Shaping a minibinder against a spider mite cystatin

A tryptophan on a beta strand offered a broad, flat ring to any binder approaching the cystatin domain-containing protein of Tetranychus urticae. The site also took in an arginine and tyrosines on a helix, and a loop bearing another tryptophan.

Target sequence: MKFLMIAVCLFGAAWSAVPFEPIEGAWSSNSVDDPLVAELAAKGLDYENRYGNSFYYKKLITIKEARIQAAKPYGVNHEVKLLIGQTDCAKWNVNATSCEVSPNAIPELCTYVTWVSPDLHWRELTQASCESAE

Starting binder: QNEENKRRIKIIKQEMQIAQEMEEILDEMFDELKESGEMNEELFKIFQVLEAKIYKKMKQLRKEYLEYAANQ

Modelled complex:
Amino acid sequence: MKFLMIAVCLFGAAWSAVPFEPIEGAWSSNSVDDPLVAELAAKGLDYENRYGNSFYYKKLITIKEARIQAAKPYGVNHEVKLLIGQTDCAKWNVNATSCEVSPNAIPELCTYVTWVSPDLHWRELTQASCESAE
Amino acid sequence: QNEENKRRIKIIKQEMQIAQEMEEILDEMFDELKESGEMNEELFKIFQVLEAKIYKKMKQLRKEYLEYAANQ
Repeated sequence: MKFLMIAVCLFGAAWSAVPFEPIEGAWSSNSVDDPLVAELAAKGLDYENRYGNSFYYKKLITIKEARIQAAKPYGVNHEVKLLIGQTDCAKWNVNATSCEVSPNAIPELCTYVTWVSPDLHWRELTQASCESAE
Repeated sequence: QNEENKRRIKIIKQEMQIAQEMEEILDEMFDELKESGEMNEELFKIFQVLEAKIYKKMKQLRKEYLEYAANQ
């Protein structure tokens, strides 16, 4: 038992460059009227229309919430919560100006988190989820 | 070792630029097909697959970037 504990300590000491786990910051409110929030909302909606399971095109009803958080180890996380509605138009062949949210559509509340790095001009959607907004 | 990390970060930034340009080209092709009325469900799915491959590469590059940048 003693020699086993000594061997573990020696191997642990050889592990000298273990990185620290950074702690992400708290979420703070951001304005839904911020131009960047509008851009990230458009990216989230585009992701939903390209990769979502619906046959039909979906449109933004409103931006419900925007939040910001310092990310680990670098960058900033932007969260947008979108209220979106399904149309009756096929998503691959739609004129967005002539296509309207279906009156029978149940709105969805979709949350999209985008990691932003100002020094790289780099944006990456890291989380996407939707739930019914009944 | 610090110089190697700087070199790898430079390569990652170049690869990310290329991936972003490829995504832009695919978006332009998609929009042209949609505007011309030539887009259909099968083509739409092909674009989904191609963009998913680029998106996966971009996620890998971000992961690598964060690893090397944290060691500077």

The 72-residue binder laid two helices across this site. Its I12, M16, L61, R62 and Y65 gathered around that strand tryptophan, the target's W122, while its D27 and E51 formed salt bridges with the target's R50. Every structure and binding effect described here, however plausible, was predicted rather than measured. Each round mutated the parent sequence, meaning the best design so far.

Round 1 changed E to D at position 41 and Q to W at position 48. Compared with the parent sequence, the variant showed a large predicted loss of affinity. No reliable pose emerged. On the binder's second helix, E41 had rested on the target's W92, and Q48 had hydrogen-bonded to the target's R50 backbone. Shortening one or enlarging the other may have spoiled the fit.

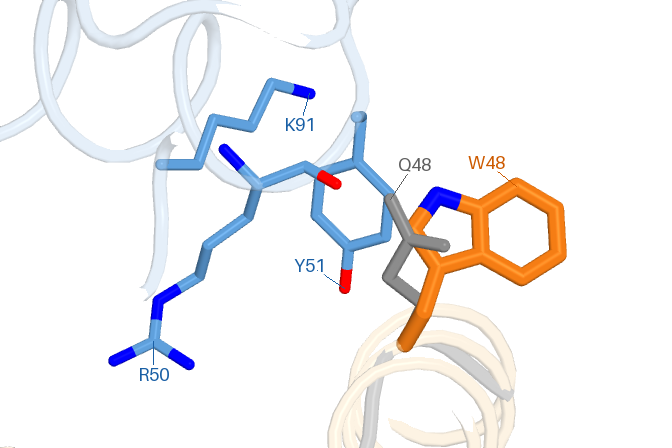
Q to W at position 48 near the target's R50, Y51 and K91, with the old side chain gray, the new one orange and target residues blue. Each close-up shows one of several predicted models, with close polar atoms joined by dashes; the text goes by what most predictions agree on, which may be fewer bonds.

Round 2 changed F to E at position 30 and K to N at position 59. Variant and parent were predicted to bind about equally. On the first helix, E30 turned a glancing contact with the target's R50 into a salt bridge, while N59 lay against the target's E124 as lysine had. The added charge pair brought no evident net benefit.

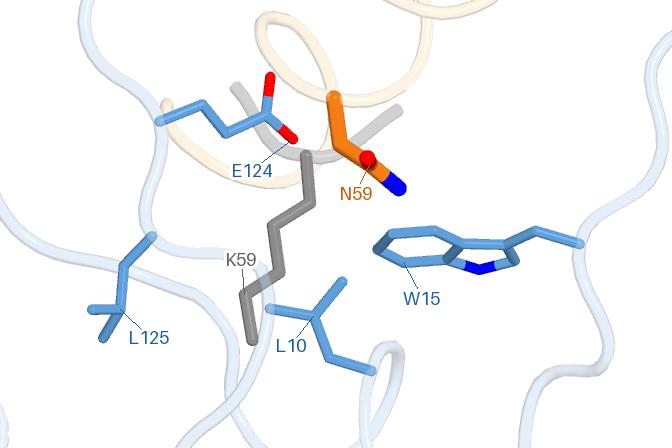
K to N at position 59, with the target's E124 and L125.

Round 3 changed Q to V at position 48, A to F at position 52 and Y to F at position 65. Together these probably improved binding, by the prediction. V48 gave up the hydrogen bond to the target's R50 and joined F52 against the target's Y51. F65 moved from the target's W115 and W122 to its Y74 and L120. Better nonpolar packing was a likely reason, though no mutation could be credited alone. This variant became the parent.

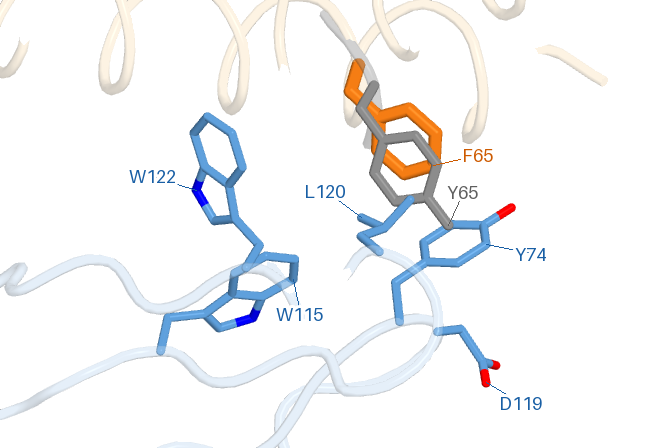
Y to F at position 65, among the target's Y74, W115, L120 and W122.

Round 4 changed E to Q at position 51, and predicted binding improved. Q51 still leaned on the target's R50 but lost the salt bridge. Since the binder's D27 also paired with that arginine, a neutral amide may have been cheaper to bury than another acid. The mutation was carried forward.

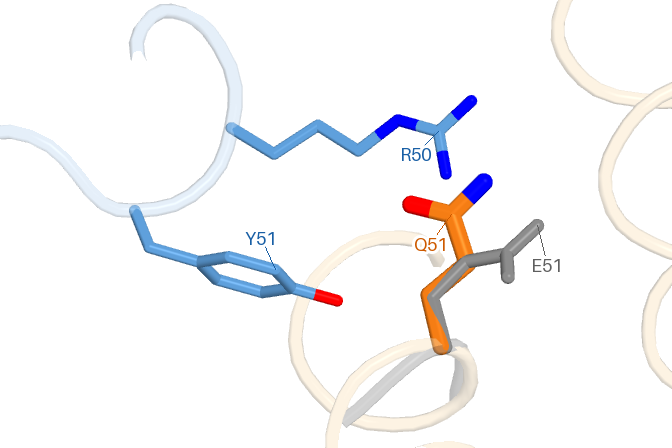
E to Q at position 51, beside the target's R50 and Y51.

Round 5 changed M to R at position 16 and F to G at position 52. The modelled hold on the target was weaker, and the parent stood. R16 still met the target's W122, but G52 kept only the backbone hydrogen bond to the target's Y51. Losing the ring's packing, and placing flexible glycine in a helix, could both have cost affinity.

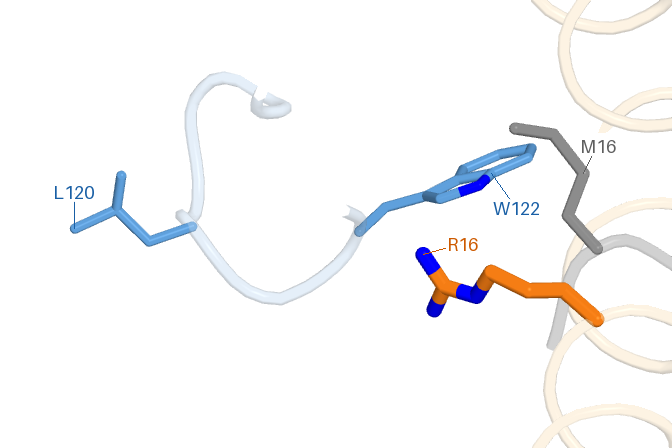
M to R at position 16, near the target's L120 and W122.

Round 6 changed D to E at position 27, F to S at position 52 and L to M at position 66. Relative to the parent, predicted affinity fell. E27 kept its bridge to the target's R50 but approached the like-charged D46. S52 offered the target's Y51 a much smaller surface, and M66 traded the target's F20 for its P73 and Y74. Repulsion or thinner packing might have been responsible.

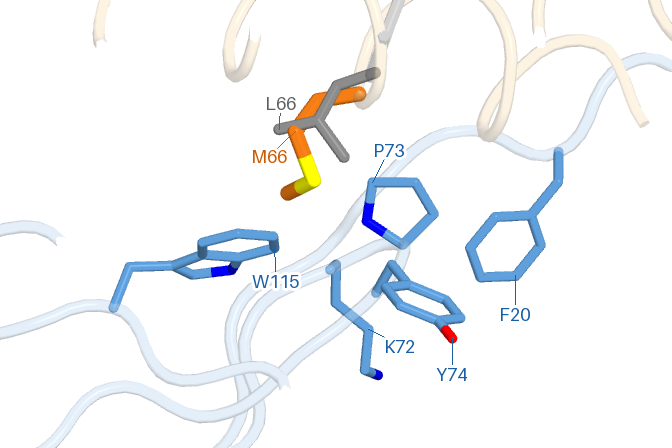
L to M at position 66, with the target's F20, P73, Y74 and W115.

Round 7 changed Q to E at position 20, E to R at position 23 and F to M at position 44. Against the parent, the variant was predicted to bind far more weakly. Its placement was uncertain, leaving the cause open. Q20 had hydrogen-bonded to the target's H121 backbone, E23 had only grazed the target's K43, and F44 had covered the target's K91 and W92.

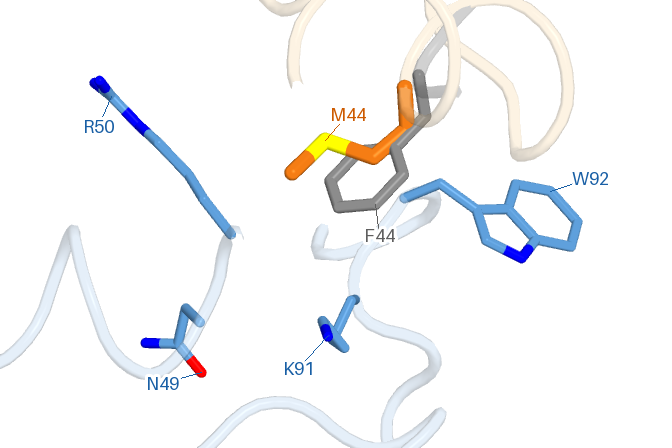
F to M at position 44, overlaid on the parent's pose near the target's K91 and W92.

Round 8 changed K to N at position 59, F to Y at position 65 and N to Q at position 71. The combination probably impaired binding severely in the model. The pose shifted: N59 lost lysine's salt bridge to the target's E124, and Y65 left the target's Y74 and L120 for W122. Position 71 made no lasting contact. As N59 had been tolerated in round 2, the restored hydroxyl at position 65 was the likelier culprit.

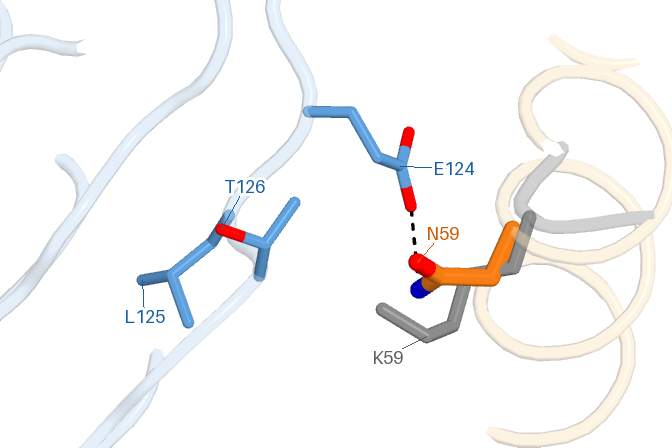
K to N at position 59, near the target's E124, L125 and T126.

Round 9 changed M to S at position 16, E to D at position 41 and K to F at position 59, and predicted binding weakened sharply. The variant found no convincing pose. Shorter side chains may have failed to reach the target's W122 and W92, and phenylalanine could not reproduce lysine's pairing with the target's E124.

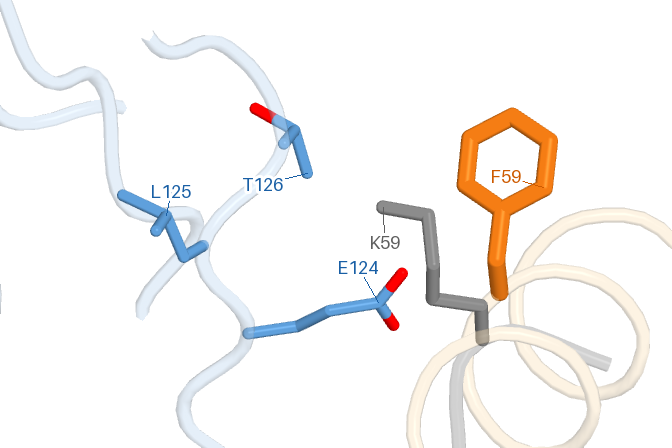
K to F at position 59, with the target's E124, L125 and T126.

Round 10 changed Y to F at position 55, and the computed grip on the target was weaker. The ring still met the target's Y47, but the hydrogen bond to the target's L125 backbone vanished. Only a hydroxyl had been removed, suggesting that this bond helped anchor the second helix.

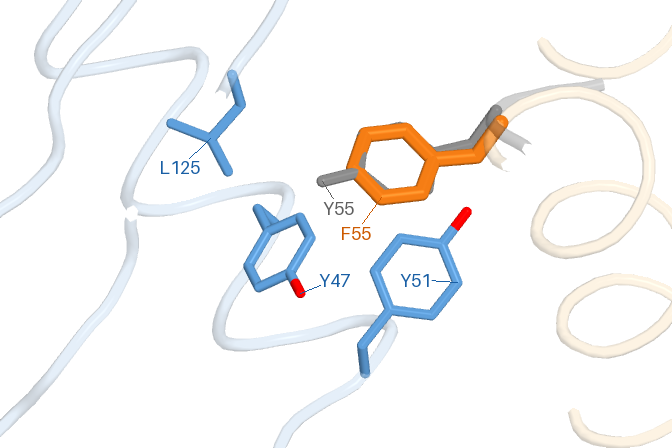
Y to F at position 55, among the target's Y47, Y51 and L125.

Round 11 changed M to K at position 58. The binder showed lower predicted affinity than its parent. K58 still touched the target's W122, but the binder's R62 lost both its contact with that ring and its salt bridge to the target's E124. The new lysine may have unsettled this arginine one helical turn away.

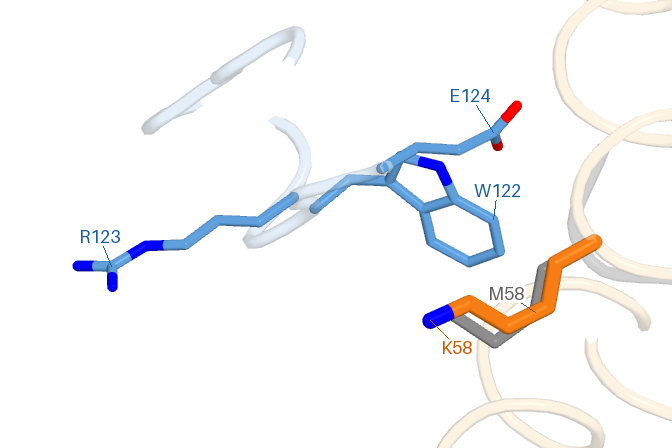
M to K at position 58, beside the target's W122, R123 and E124.

Round 12 changed K to R at position 59. Of variant and parent, the variant was predicted to bind more weakly. R59 stayed against the target's E124 without forming the salt bridge. The bulkier guanidinium group perhaps fitted poorly, so conserving the charge was not enough.

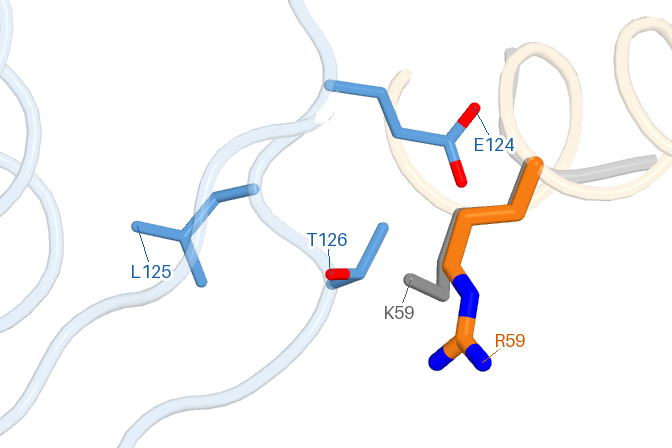
K to R at position 59, near the target's E124, L125 and T126.

Round 13 changed M to V at position 58 and R to Y at position 62. The pair probably did great harm to binding, according to the prediction. No dependable complex was obtained. M58 had lain on the target's W122, while R62 had spanned the target's W115, W122 and E124. Tyrosine lacked arginine's combination of flexible reach and charge, and valine suits helices poorly.

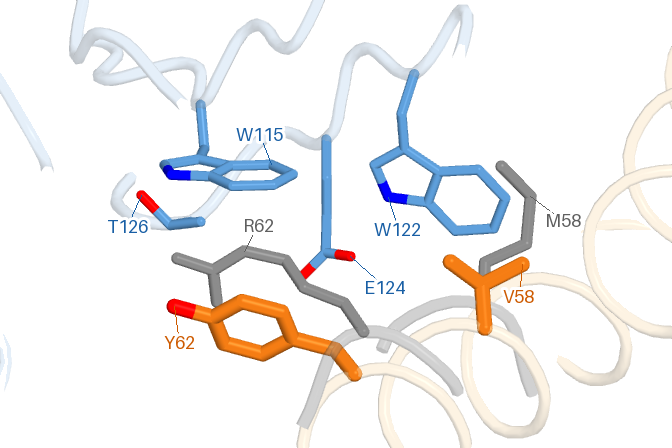
M to V at position 58 and R to Y at position 62, overlaid on the parent's pose by the target's W115, W122 and E124.

Round 14 changed F to M at position 30, R to P at position 62 and L to F at position 66, and modelled binding weakened greatly. The pose could not be settled. F30 had only brushed the target's R50, and L66 had met the target's F20 and W115. Proline was the obvious suspect, since it removed R62 and probably disrupted the helix.

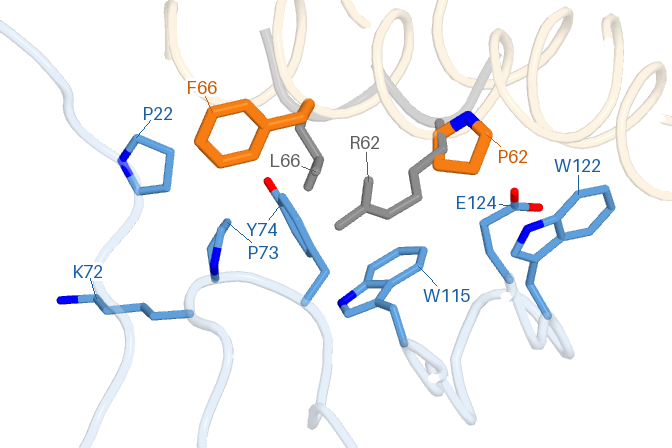
R to P at position 62 and L to F at position 66, near the target's P73, W115, W122 and E124.

Round 15 changed M to F at position 39, Y to W at position 55 and R to G at position 62. The predicted hold was far weaker, and no pose was trustworthy. M39, in the binder's loop, had touched the target's W92. Any of the mutations could have contributed, since tyrosine's hydroxyl and arginine's whole side chain also disappeared.

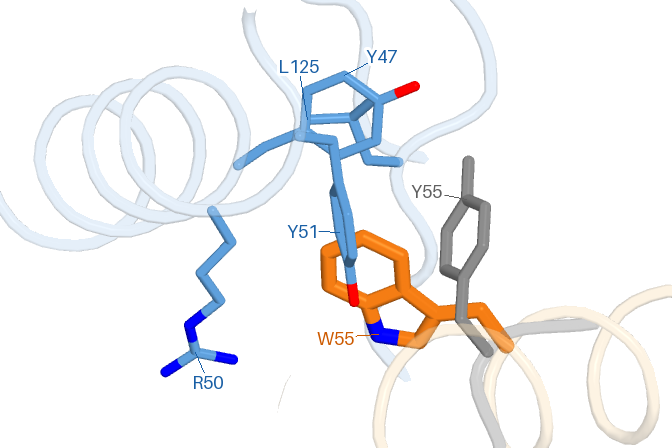
Y to W at position 55, overlaid on the parent's pose among the target's Y47, Y51 and L125.

Round 16 changed E to D at position 41, Q to N at position 51 and L to Y at position 66. Predicted affinity dropped far below the parent's. Without a credible pose, one could only suppose that the shorter residues fell short of the target's W92 and R50, or that tyrosine crowded its W115.

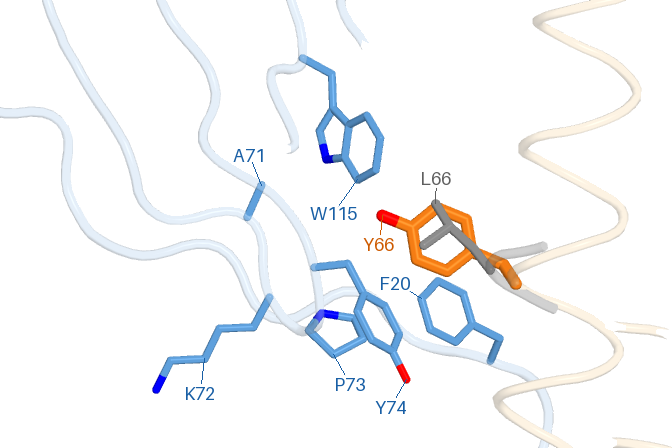
L to Y at position 66, overlaid on the parent's pose near the target's F20, P73 and W115.

Round 17 changed M to R at position 58. Variant and parent were expected to bind much alike, so the parent was retained. R58 lay on the target's W122 and hydrogen-bonded to its R123 backbone, which lysine had not done. That bond may have offset both the nearness of the target's positive K43 and the binder's R62 slipping off W122.

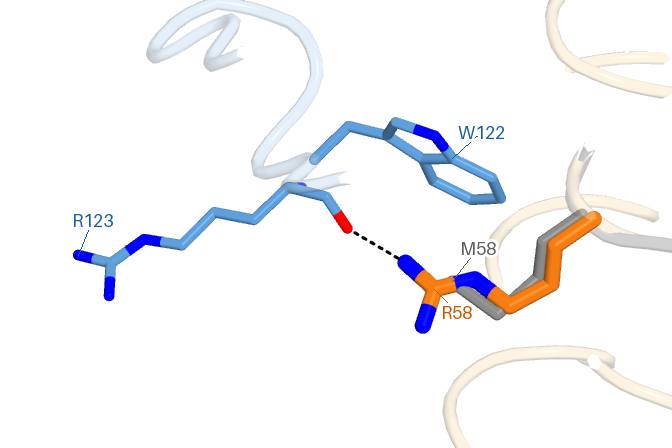
M to R at position 58, beside the target's W122 and R123.

Round 18 changed M to K at position 16 and K to N at position 59. Together they probably strengthened binding in the model. K16 kept the contact with the target's W122 and added a hydrogen bond to its L120 backbone. N59 exchanged the salt bridge with the target's E124 for a hydrogen bond to its L125 backbone, and the binder's Q51 gained hydrogen bonds to the target's R50 and Y51. These bonds apparently outweighed the lost charge pairs, including that of the binder's R62. Both mutations entered the parent sequence.

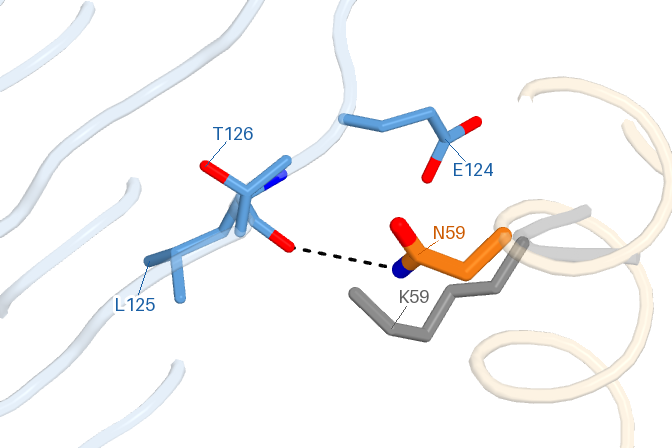
K to N at position 59, with the target's E124, L125 and T126.

Round 19 changed E to Q at position 15 and M to K at position 58, and predicted binding weakened greatly. Position 15 had no stable target contact before or after. K58 kept the target's E124 but left its W122, and the hydrogen bonds from the binder's K16 to L120 and Q51 to R50 were lost. As in round 11, lysine seemed to disturb other contacts.

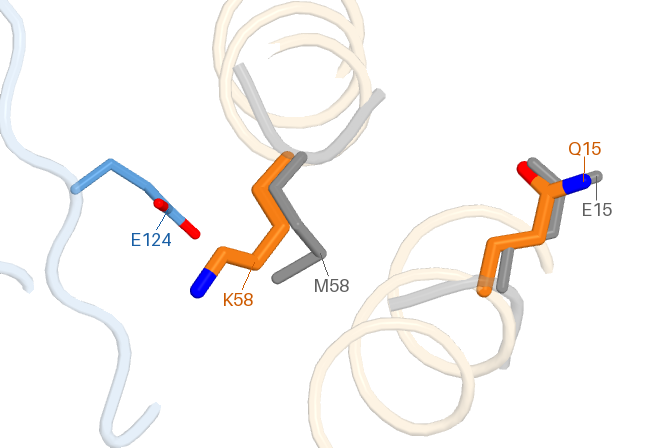
E to Q at position 15 and M to K at position 58, with the parent overlaid on the new pose near the target's E124.

The best design was that of round 18, combining the mutations of rounds 3, 4 and 18. It had a confidently modelled interface and was predicted to bind far better than the start.

Final binder: QNEENKRRIKIIKQEKQIAQEMEEILDEMFDELKESGEMNEELFKIFVVLQFKIYKKMNQLRKEFLEYAANQ

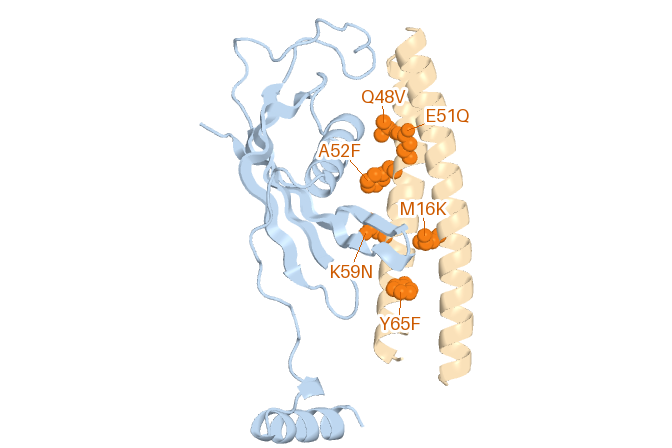
The final complex, with the target pale blue, the binder pale orange and side chains that differ from the start as orange spheres.

The predictions favored long side chains around the target's W122, supplied by the binder's K16, M58, L61 and R62, with F65 reaching the target's Y74 and L120. They favored nonpolar V48 and F52 against the target's Y51, and an acid at position 27 with neutral glutamine at position 51 beside the target's R50. The target's backbone offered hydrogen bonds to the binder's K16, Q20, Y55 and N59, with the clearest evidence for the Y55 hydroxyl. The binder's M39, E41 and F44 covered the target's W92.

The predictions disfavored phenylalanine at position 55, lysine at 58 and arginine at 59, each tested alone. Less certainly, because other mutations came with them, they argued against replacing R62 or L66, shrinking F52, restoring tyrosine at 65 or shortening E41. Overall, this target appeared to reward covered aromatic rings and well-placed hydrogen bonds more than extra salt bridges.